# Side-chain swaps in a nanobody against the Tir chaperone CesT

The target was the Tir chaperone protein (CesT) from Variovorax.

Target sequence: MNQLQFNDICETTARALHVEPLQQDRRYSLSIDEVEVLMDFEDAEDSNALFFYIDLGDTDSHERAEVCEQLLQLNLRTHGTLRGAYAFDGGSSRAIFCGELRDGEALDGDFVAEMLRYHIDETKTAREVIGLRSSEGPGVLLASVLA

Starting nanobody, numbered sequentially along the chain: EVQLLESGGGLVQAGDSLRLSCAASGRTSSISIMGWFRQAPGKEREFVAAIYRRIGITYYADSVKGRFTISRDNAKNTVYLQMNSLKPEDTAIYYCAAQRRGGSLQEFLGGEYLYWGQGTQVTVSS

Predicted starting complex, target first:
């Protein structure tokens, strides 16, 4: 997937979700019902991989070991049903769901919009347990975490 | 706008099968989740089944799991409800519903902000 293909997918995804995308460098940020999502891609000729990262929240209010254990348990429980894995970013102390789509020609804005909605819905319990960031934050925080 | 047209209802005996269809027309690119609700006489409308149109993931009410199957044909903008092993308690008006793009599953399950069909009657005699 090249940058032009990725830009088109992200723009059409944002329109399908009725959100305004924020492009920073090669990546896109979306805020969907106050859930922050960062989108990136694999820049290779023989690849159609699209990456998405759902912010699950700040872990400073929880014991790190307990949070990481819960994320590992979620990974076991959701294996084969979600297109990714729960992860912890030690640099920011944020929990993140790291997703990947490799659906070839089916990978368009409508498909990606449904996949993002599905994963946001399925990660709701994780966000509630970990705690979501305050309502004051815009979508740009996730991009700085993964920079 | 989006219009939903249900078909396939009727009168059947317990144990029989029926297949409902719901054809969407108009701005179908503005909808994502489609599904079925039903309302029996004197009761509140209840969720039956839903499908994400593009990714094909399905959800069912506990009362119909294993007996009903939702599917879609995106080339025809149509969803189907295959109803097997029908029981008298399945008697209801069945409504097709479609969610505007960007809505959540919880909003769909709650019946909020949906496009609705006019309904089709299913009657199951004992």
């Amino acid at each position: 997937m090249n940058q032009l293909q990725f830009n088109d997918i992200c723009e059409t995804t944002a329109r399908a979700l009725h959100v305004e995308p924020l492009q920073q460098d090669r990546r896109y940020s979306l805020s969907i019902d106050e859930v922050e999502v960062l989108m990136d891609f694999e820049d290779a000729e023989d690849s159609n991989a699209l990456f998405f990262y759902i912010d699950l929240g700040d872990t400073d209010s929880h014991e790190r070991a307990e949070v990481c254990e819960q994320l590992l348990q979620l990974n076991l429980r959701t294996h084969g049903t979600l297109r990714g894995a729960y992860a912890f970013d030690g640099g920011s102390s944020r929990a993140i769901f790291c997703g990947e789509l490799r659906d070839g020609e089916a990978l368009d804005g409508d498909f990606v919009a449904e996949m993002l909605r599905y994963h946001i819905d399925e990660t709701k319990t994780a966000r509630e347990v970990i705690g979501l960031r305050s309502s004051e934050g815009p979508g740009v925080l996730l991009a700085s975490v993964l920079a | 706008e989006v219009q939903l047209l249900e078909s396939g209802g009727g009168l059947v005996q317990a144990g029989d099968s029926l297949r409902l269809s719901c054809a969407a027309s108009g701005r179908t690119s503005s909808i994502s989740i489609m599904g079925w609700f039903r309302q029996a006489p004197g009761k509140e409308r209840e969720f039956v089944a839903a499908i994400y149109r593009r990714i094909g993931i399905t959800y069912y009410a506990d009362s119909v799991k294993g007996r009903f199957t939702i599917s879609r044909d995106n080339a025809k903008n149509t969803v189907y409800l295959q109803m097997n092993s029908l029981k008298p308690e399945d008697t209801a008006i069945y409504y097709c519903a479609a969610q505007r793009r960007g809505g959540s599953l919880q909003e769909f399950l709650g019946g909020e902000y949906l496009y609705w069909g006019q309904g089709t009657q299913v009657t199951v005699s004992s």

All structures and binding effects described here were computed rather than measured.

## 1. Gln99Met

The first variant replaced Gln99 in the nanobody's CDR3, which had no consistent contact with the target. The modelled interaction got weaker, and the starting design remained the template. No reliable binding pose emerged, and the contacts did not explain the loss.

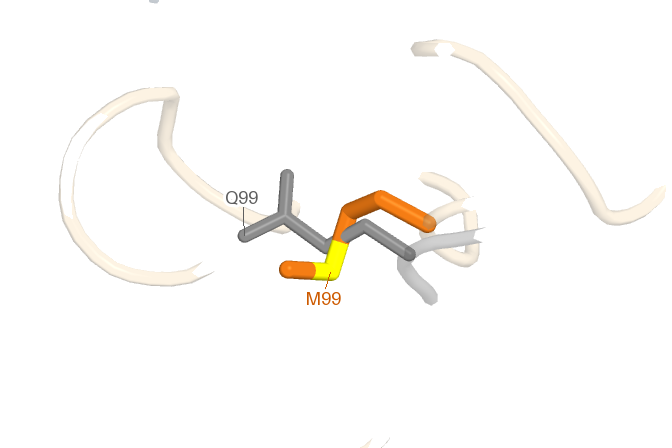
Gln99Met, with the old side chain in gray and the new one in orange; target residues, blue in these close-ups, are too distant to appear here. Only one of the repeated predictions is pictured each time, with dashes for its possible hydrogen bonds; a bond that most other predictions lack is treated as absent in the text.

## 2. Ser32Glu

Ser32 in CDR1 lay against the target's Glu114 and formed a hydrogen bond with it. Swapping it for glutamate was predicted to impair binding severely, so serine stayed. The variant could not be placed on the target with confidence. A longer, negatively charged side chain probably crowded and repelled the carboxylate that the small hydroxyl group had suited.

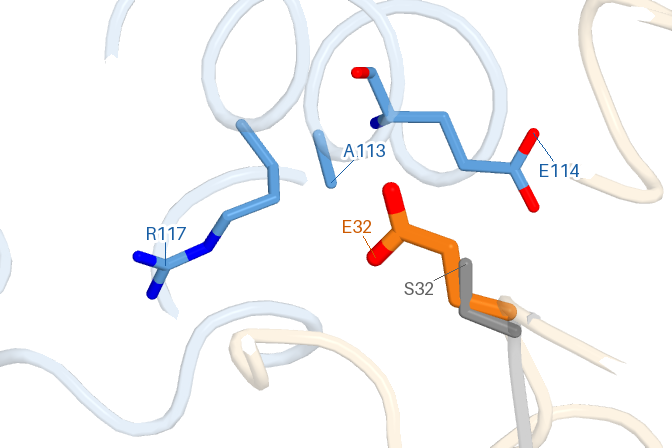
Ser32Glu overlaid on the template's pose, with target residues Ala113, Glu114 and Arg117.

## 3. Ile55Leu

Ile55 in CDR2 nestled among Phe111, Glu114, Met115 and Tyr118 of the target and made a backbone hydrogen bond to Glu114. Leucine here was predicted to destabilize the complex greatly and was not retained. The resulting pose was uncertain. Since the two residues are equal in size and similarly hydrophobic, this patch may depend on the shape of isoleucine, which branches closer to the backbone.

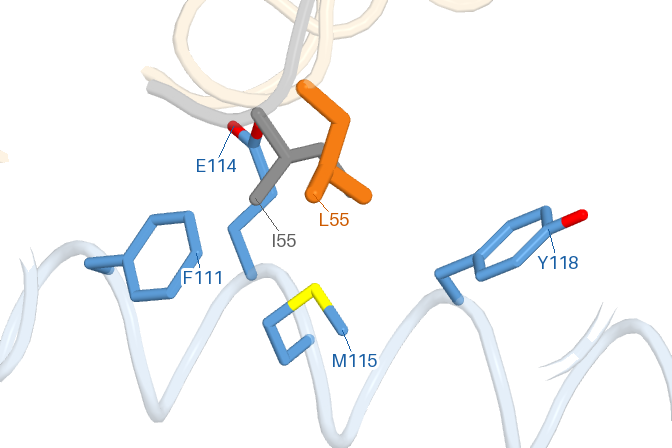
Ile55Leu with target residues Phe111, Glu114, Met115 and Tyr118.

## 4. Tyr59Arg

Tyr59 in CDR2 only grazed the target's Tyr118 and Glu122. With arginine in its place, the modelled interaction became much weaker, and the template was unchanged. There was no dependable pose from which to read new contacts. Arginine could in principle pair with Glu122, but a nearby opposite charge was apparently not enough in this design.

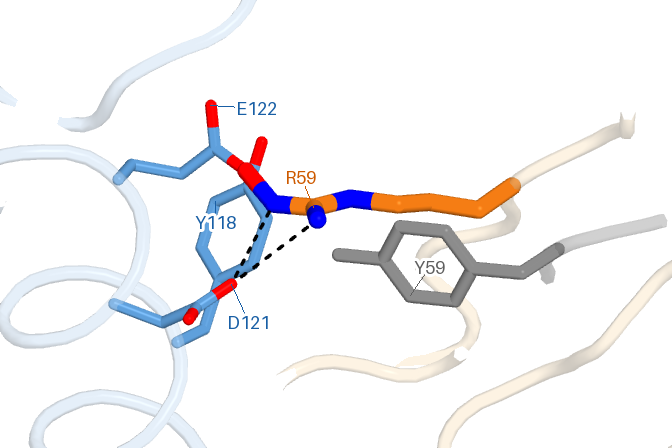
Tyr59Arg with target residues Tyr118, Asp121 and Glu122.

## 5. Gly102Asp

Gly102 in CDR3, which made a backbone hydrogen bond to the target's Arg117, was changed to aspartate. The swap was predicted to be very harmful and was dropped. No convincing pose was found, although aspartate complements arginine in charge. The loop may need glycine's flexibility, or there may be no room for a side chain.

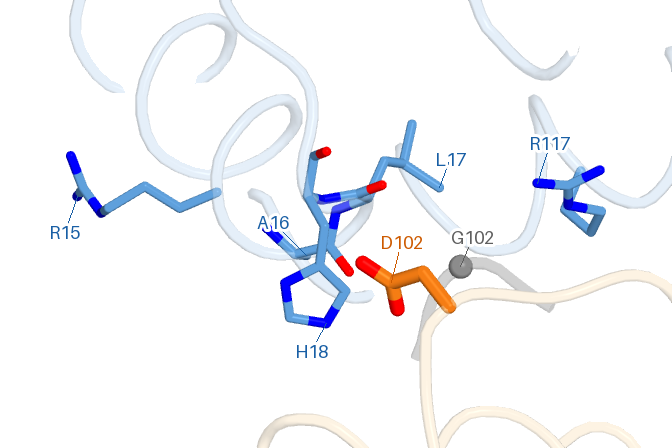
Gly102Asp overlaid on the template's pose, with target residues Arg15, Ala16, Leu17, His18 and Arg117.

## 6. Arg101Tyr

Arg101 in CDR3 rested on the target's Ala16, made a backbone hydrogen bond to His18 and formed a salt bridge with Asp110. Tyrosine was predicted to weaken binding sharply, leaving the template as it was. The model settled on no trustworthy arrangement. The swap removed the charge that paired with Asp110, and the broad, rigid ring may also have fitted poorly where a flexible chain had lain.

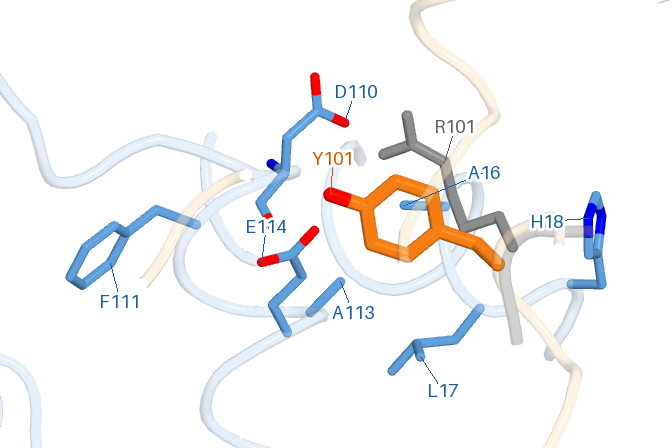
Arg101Tyr overlaid on the template's pose, with nearby target residues including Ala16, His18, Asp110 and Glu114.

## 7. Arg53Tyr

This variant put tyrosine in place of Arg53, a CDR2 residue in marginal contact with the target's Glu114. A large loss of binding was predicted, and arginine was kept. The variant's position on the target was unresolved. So light a contact hardly explained the loss, though a positive charge may be useful near this acidic surface.

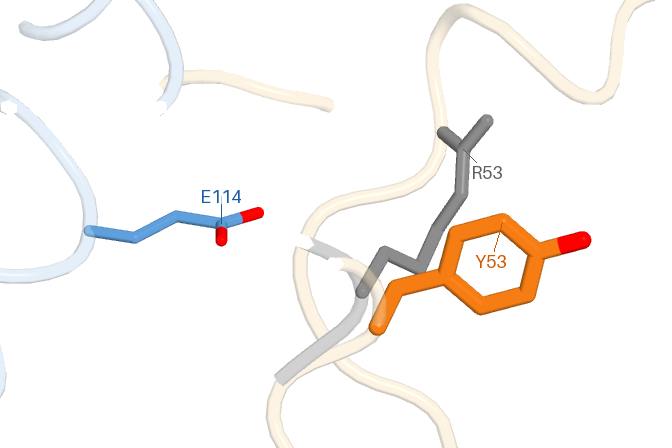
Arg53Tyr with the target's Glu114.

## 8. Gly102His/Ser104Ala

Two CDR3 residues changed together: Gly102, with its backbone hydrogen bond to the target's Arg117, and Ser104, which brushed Arg117 and Asp121. The pair was predicted to destabilize the complex substantially, and neither swap was carried forward. No reliable pose was obtained, and the two effects could not be separated. The result was consistent with Gly102Asp in suggesting that position 102 tolerates added bulk poorly.

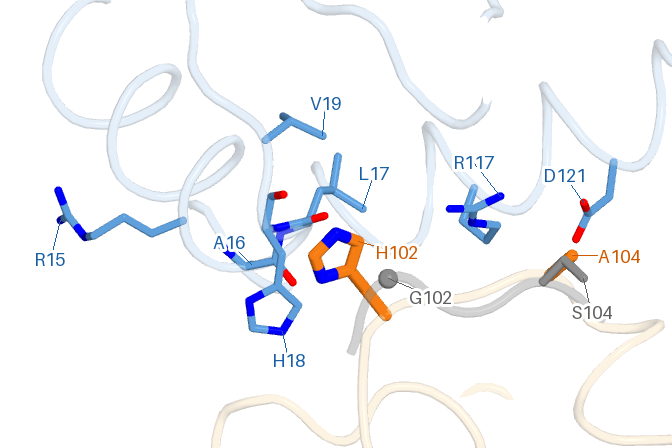
Gly102His/Ser104Ala overlaid on the template's pose, with nearby target residues including His18, Arg117 and Asp121.

## 9. Tyr52Lys

Tyr52 in CDR2 lay against the target's Glu114 and Tyr118 and formed a hydrogen bond with Asp121. The modelled interaction got far weaker with lysine, so the starting design remained the template. The binding geometry was left uncertain. Although lysine suits acidic neighbors in charge, its slender chain probably could not replace the flat packing surface of the ring.

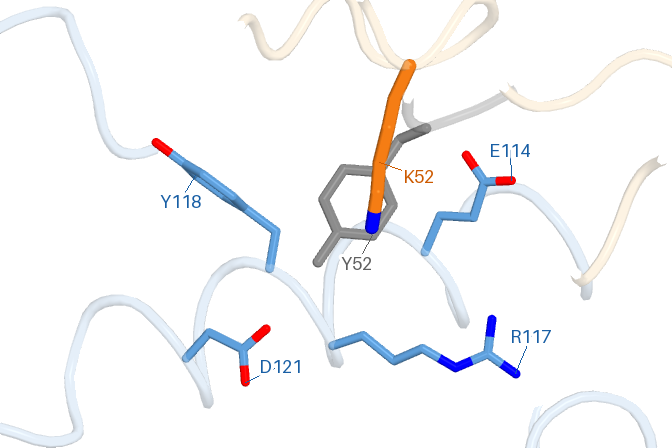
Tyr52Lys with target residues Glu114, Arg117, Tyr118 and Asp121.

## 10. Gln106Glu

Gln106 in CDR3 made only glancing contact with the target's Lys124. Glutamate was predicted to improve binding, and this variant became the template. Glu106 formed a salt bridge with Lys124. The likely benefit was that it supplied a complementary charge while keeping nearly the same size and shape as glutamine.

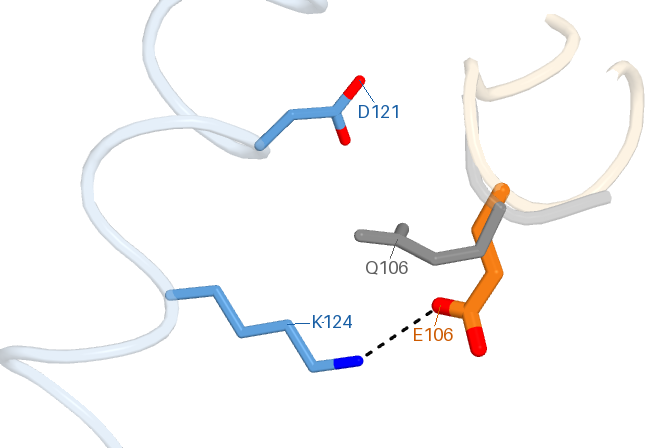
Gln106Glu with target residues Asp121 and Lys124.

## 11. Leu105Ile

In the new template, Leu105 in CDR3 scarcely reached the target's Asp121. Replacing it with isoleucine was predicted to stabilize the complex, and the swap was carried forward alongside Glu106. Ile105 packed against Asp121, while the nanobody's Tyr52 lost its hydrogen bond to that residue. The different branching probably fitted the helix surface well enough to outweigh the lost bond.

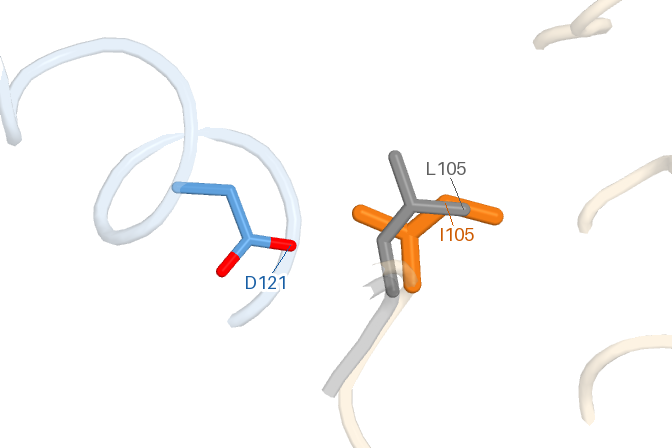
Leu105Ile with the target's Asp121.

## 12. Tyr59Arg

Tyr59Arg was tested on the template carrying Ile105 and Glu106, where Tyr59 leaned on the target's Tyr118. It was predicted to impair binding and was set aside. Arg59 made only faint contact with Glu122. Elsewhere in the nanobody, Tyr52 regained its hydrogen bond to Asp121 and Ser104 came to rest on Arg117, but Tyr52 lost its packing with Glu114 and Arg117, as did Arg54 with Phe111. The variant seemed to give up aromatic packing without gaining a salt bridge at position 59.

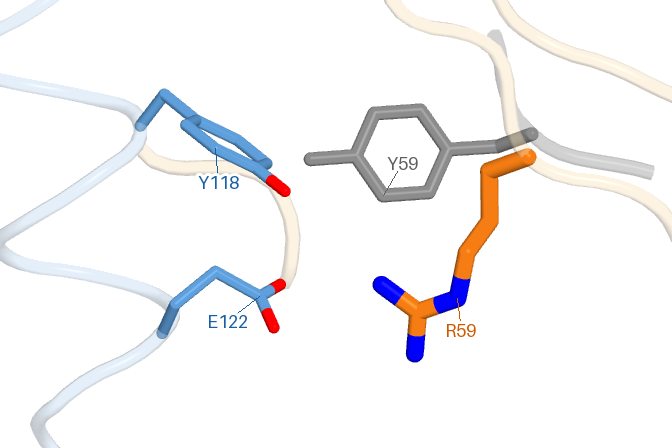
Tyr59Arg with target residues Tyr118 and Glu122.

## 13. Arg100Asp

Arg100 in CDR3 had no persistent contact with the target. Reversing its charge with aspartate was predicted to be highly harmful, and the template was retained. Asp100 made no lasting contact either. However, the nanobody's Arg54 traded its salt bridge with Glu114 for bridges with Asp108 and Asp110, and Arg101 lost its backbone hydrogen bond to His18. The effect was probably indirect, through a shift in the loops or a less favorable charge near the acidic helix.

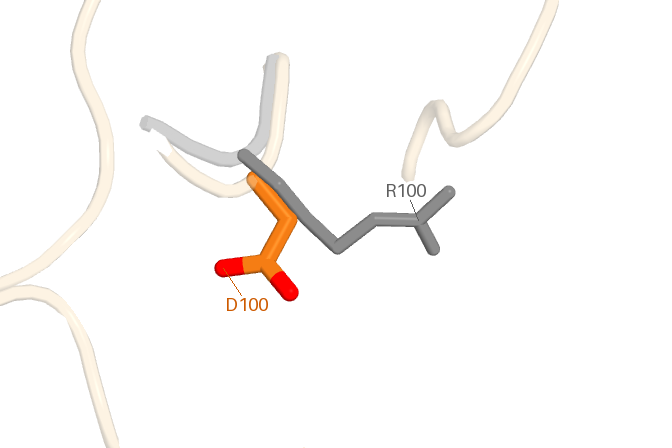
Arg100Asp, with no target residue close enough to be drawn.

## 14. Gln99Met

Gln99, still without a regular contact on the target, was swapped for methionine in the current template. The modelled interaction got much weaker, so glutamine stayed. Met99 did not engage the target. The nanobody's Ser104 gained packing against Arg117, but Glu114 lost both its hydrogen bond with Ser32 and its salt bridge with Arg54. Together with the first variant, this suggested that Gln99 helps hold the binding loops in position.

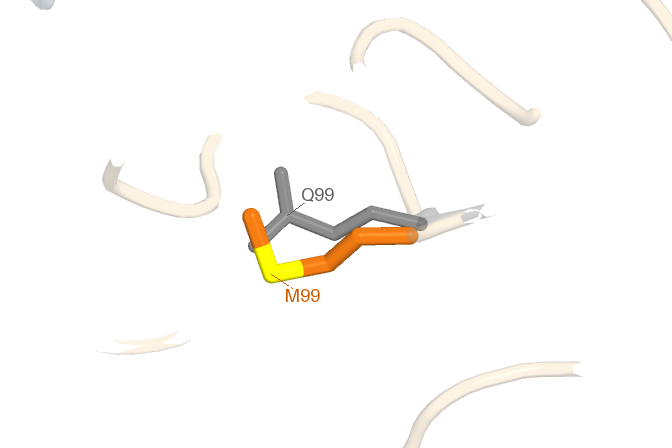
Gln99Met, with no target residue near enough to be shown.

## 15. Tyr59Arg/Arg101Leu

This variant changed Tyr59, which lay against the target's Tyr118, and Arg101, which touched Ala16, made a backbone hydrogen bond to His18 and paired with Asp110. The combination was predicted to strengthen binding, and both swaps were adopted.

Arg59 now formed a salt bridge with Glu122. Leu101 gave up the polar bonds of arginine and packed against Ala16, Asp110, Ala113 and Glu114, while the nanobody's Tyr52 lost its packing with Arg117. Leucine may fit the two alanines and the carbon portions of the acidic side chains better than a tyrosine ring could. Because Tyr59Arg alone had been predicted to be harmful on the same template, the gain appeared to require Leu101. Leucine was never tested alone, however, so whether it sufficed or the swaps cooperated remained open.

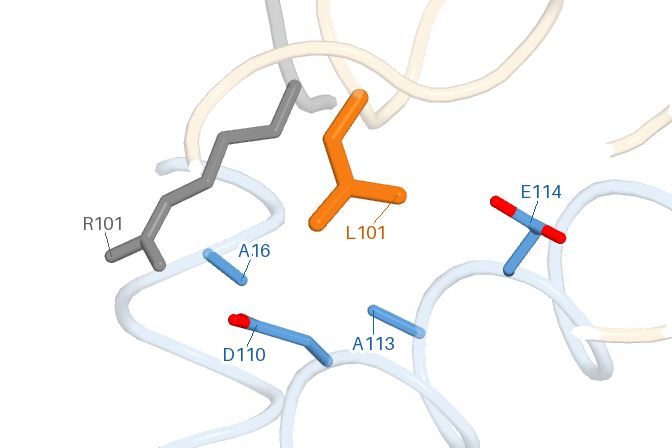
The Arg101Leu swap with target residues Ala16, Asp110, Ala113 and Glu114.

## The final design

The best design carried Tyr59Arg/Arg101Leu/Leu105Ile/Gln106Glu. It was predicted to bind far better than the starting nanobody, and its interface was modelled with confidence.

Final sequence: EVQLLESGGGLVQAGDSLRLSCAASGRTSSISIMGWFRQAPGKEREFVAAIYRRIGITRYADSVKGRFTISRDNAKNTVYLQMNSLKPEDTAIYYCAAQRLGGSIEEFLGGEYLYWGQGTQVTVSS

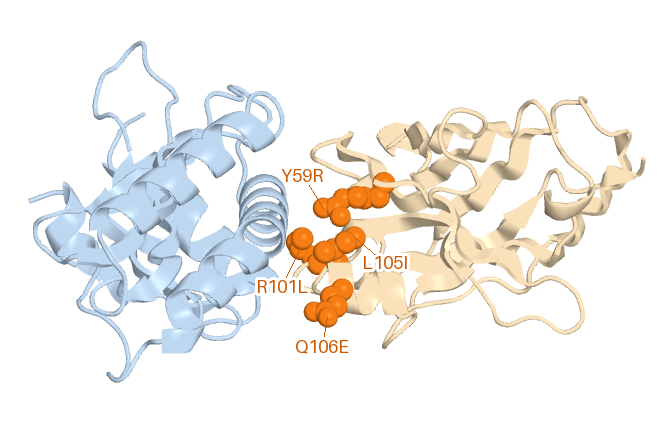
The whole final complex, with the target in pale blue, the nanobody in pale orange and the side chains that differ from the start as orange spheres.

## What the predictions favored

The modelled interface centered on the target's helical stretch from Asp110 to Lys124. Its Glu114 was contacted by the nanobody's Ser32, Tyr52, Arg53, Arg54, Ile55 and Leu101. The predictions favored a small hydrogen-bonding side chain at position 32, an aromatic ring at 52, arginine at 53 and isoleucine at 55, against Phe111, Met115 and Tyr118. Arg54, which paired with Asp110 and Glu114, and Ile57, which lay on Tyr118, also carried the interface but were never varied.

Around this core, the predictions favored an acidic residue at 106 facing the target's Lys124 and isoleucine at 105 against Asp121. Arginine at 59, facing Glu122, was favored only together with leucine at 101.

They disfavored an acid at position 32, leucine at 55, lysine at 52, tyrosine at 53 or 101, and a side chain at 102. Methionine at 99 and aspartate at 100 were also predicted to be harmful, although neither position steadily touched the target. Overall, the models favored preserving the core and the residues that may support its loops, while adjusting shape and charge at the edges.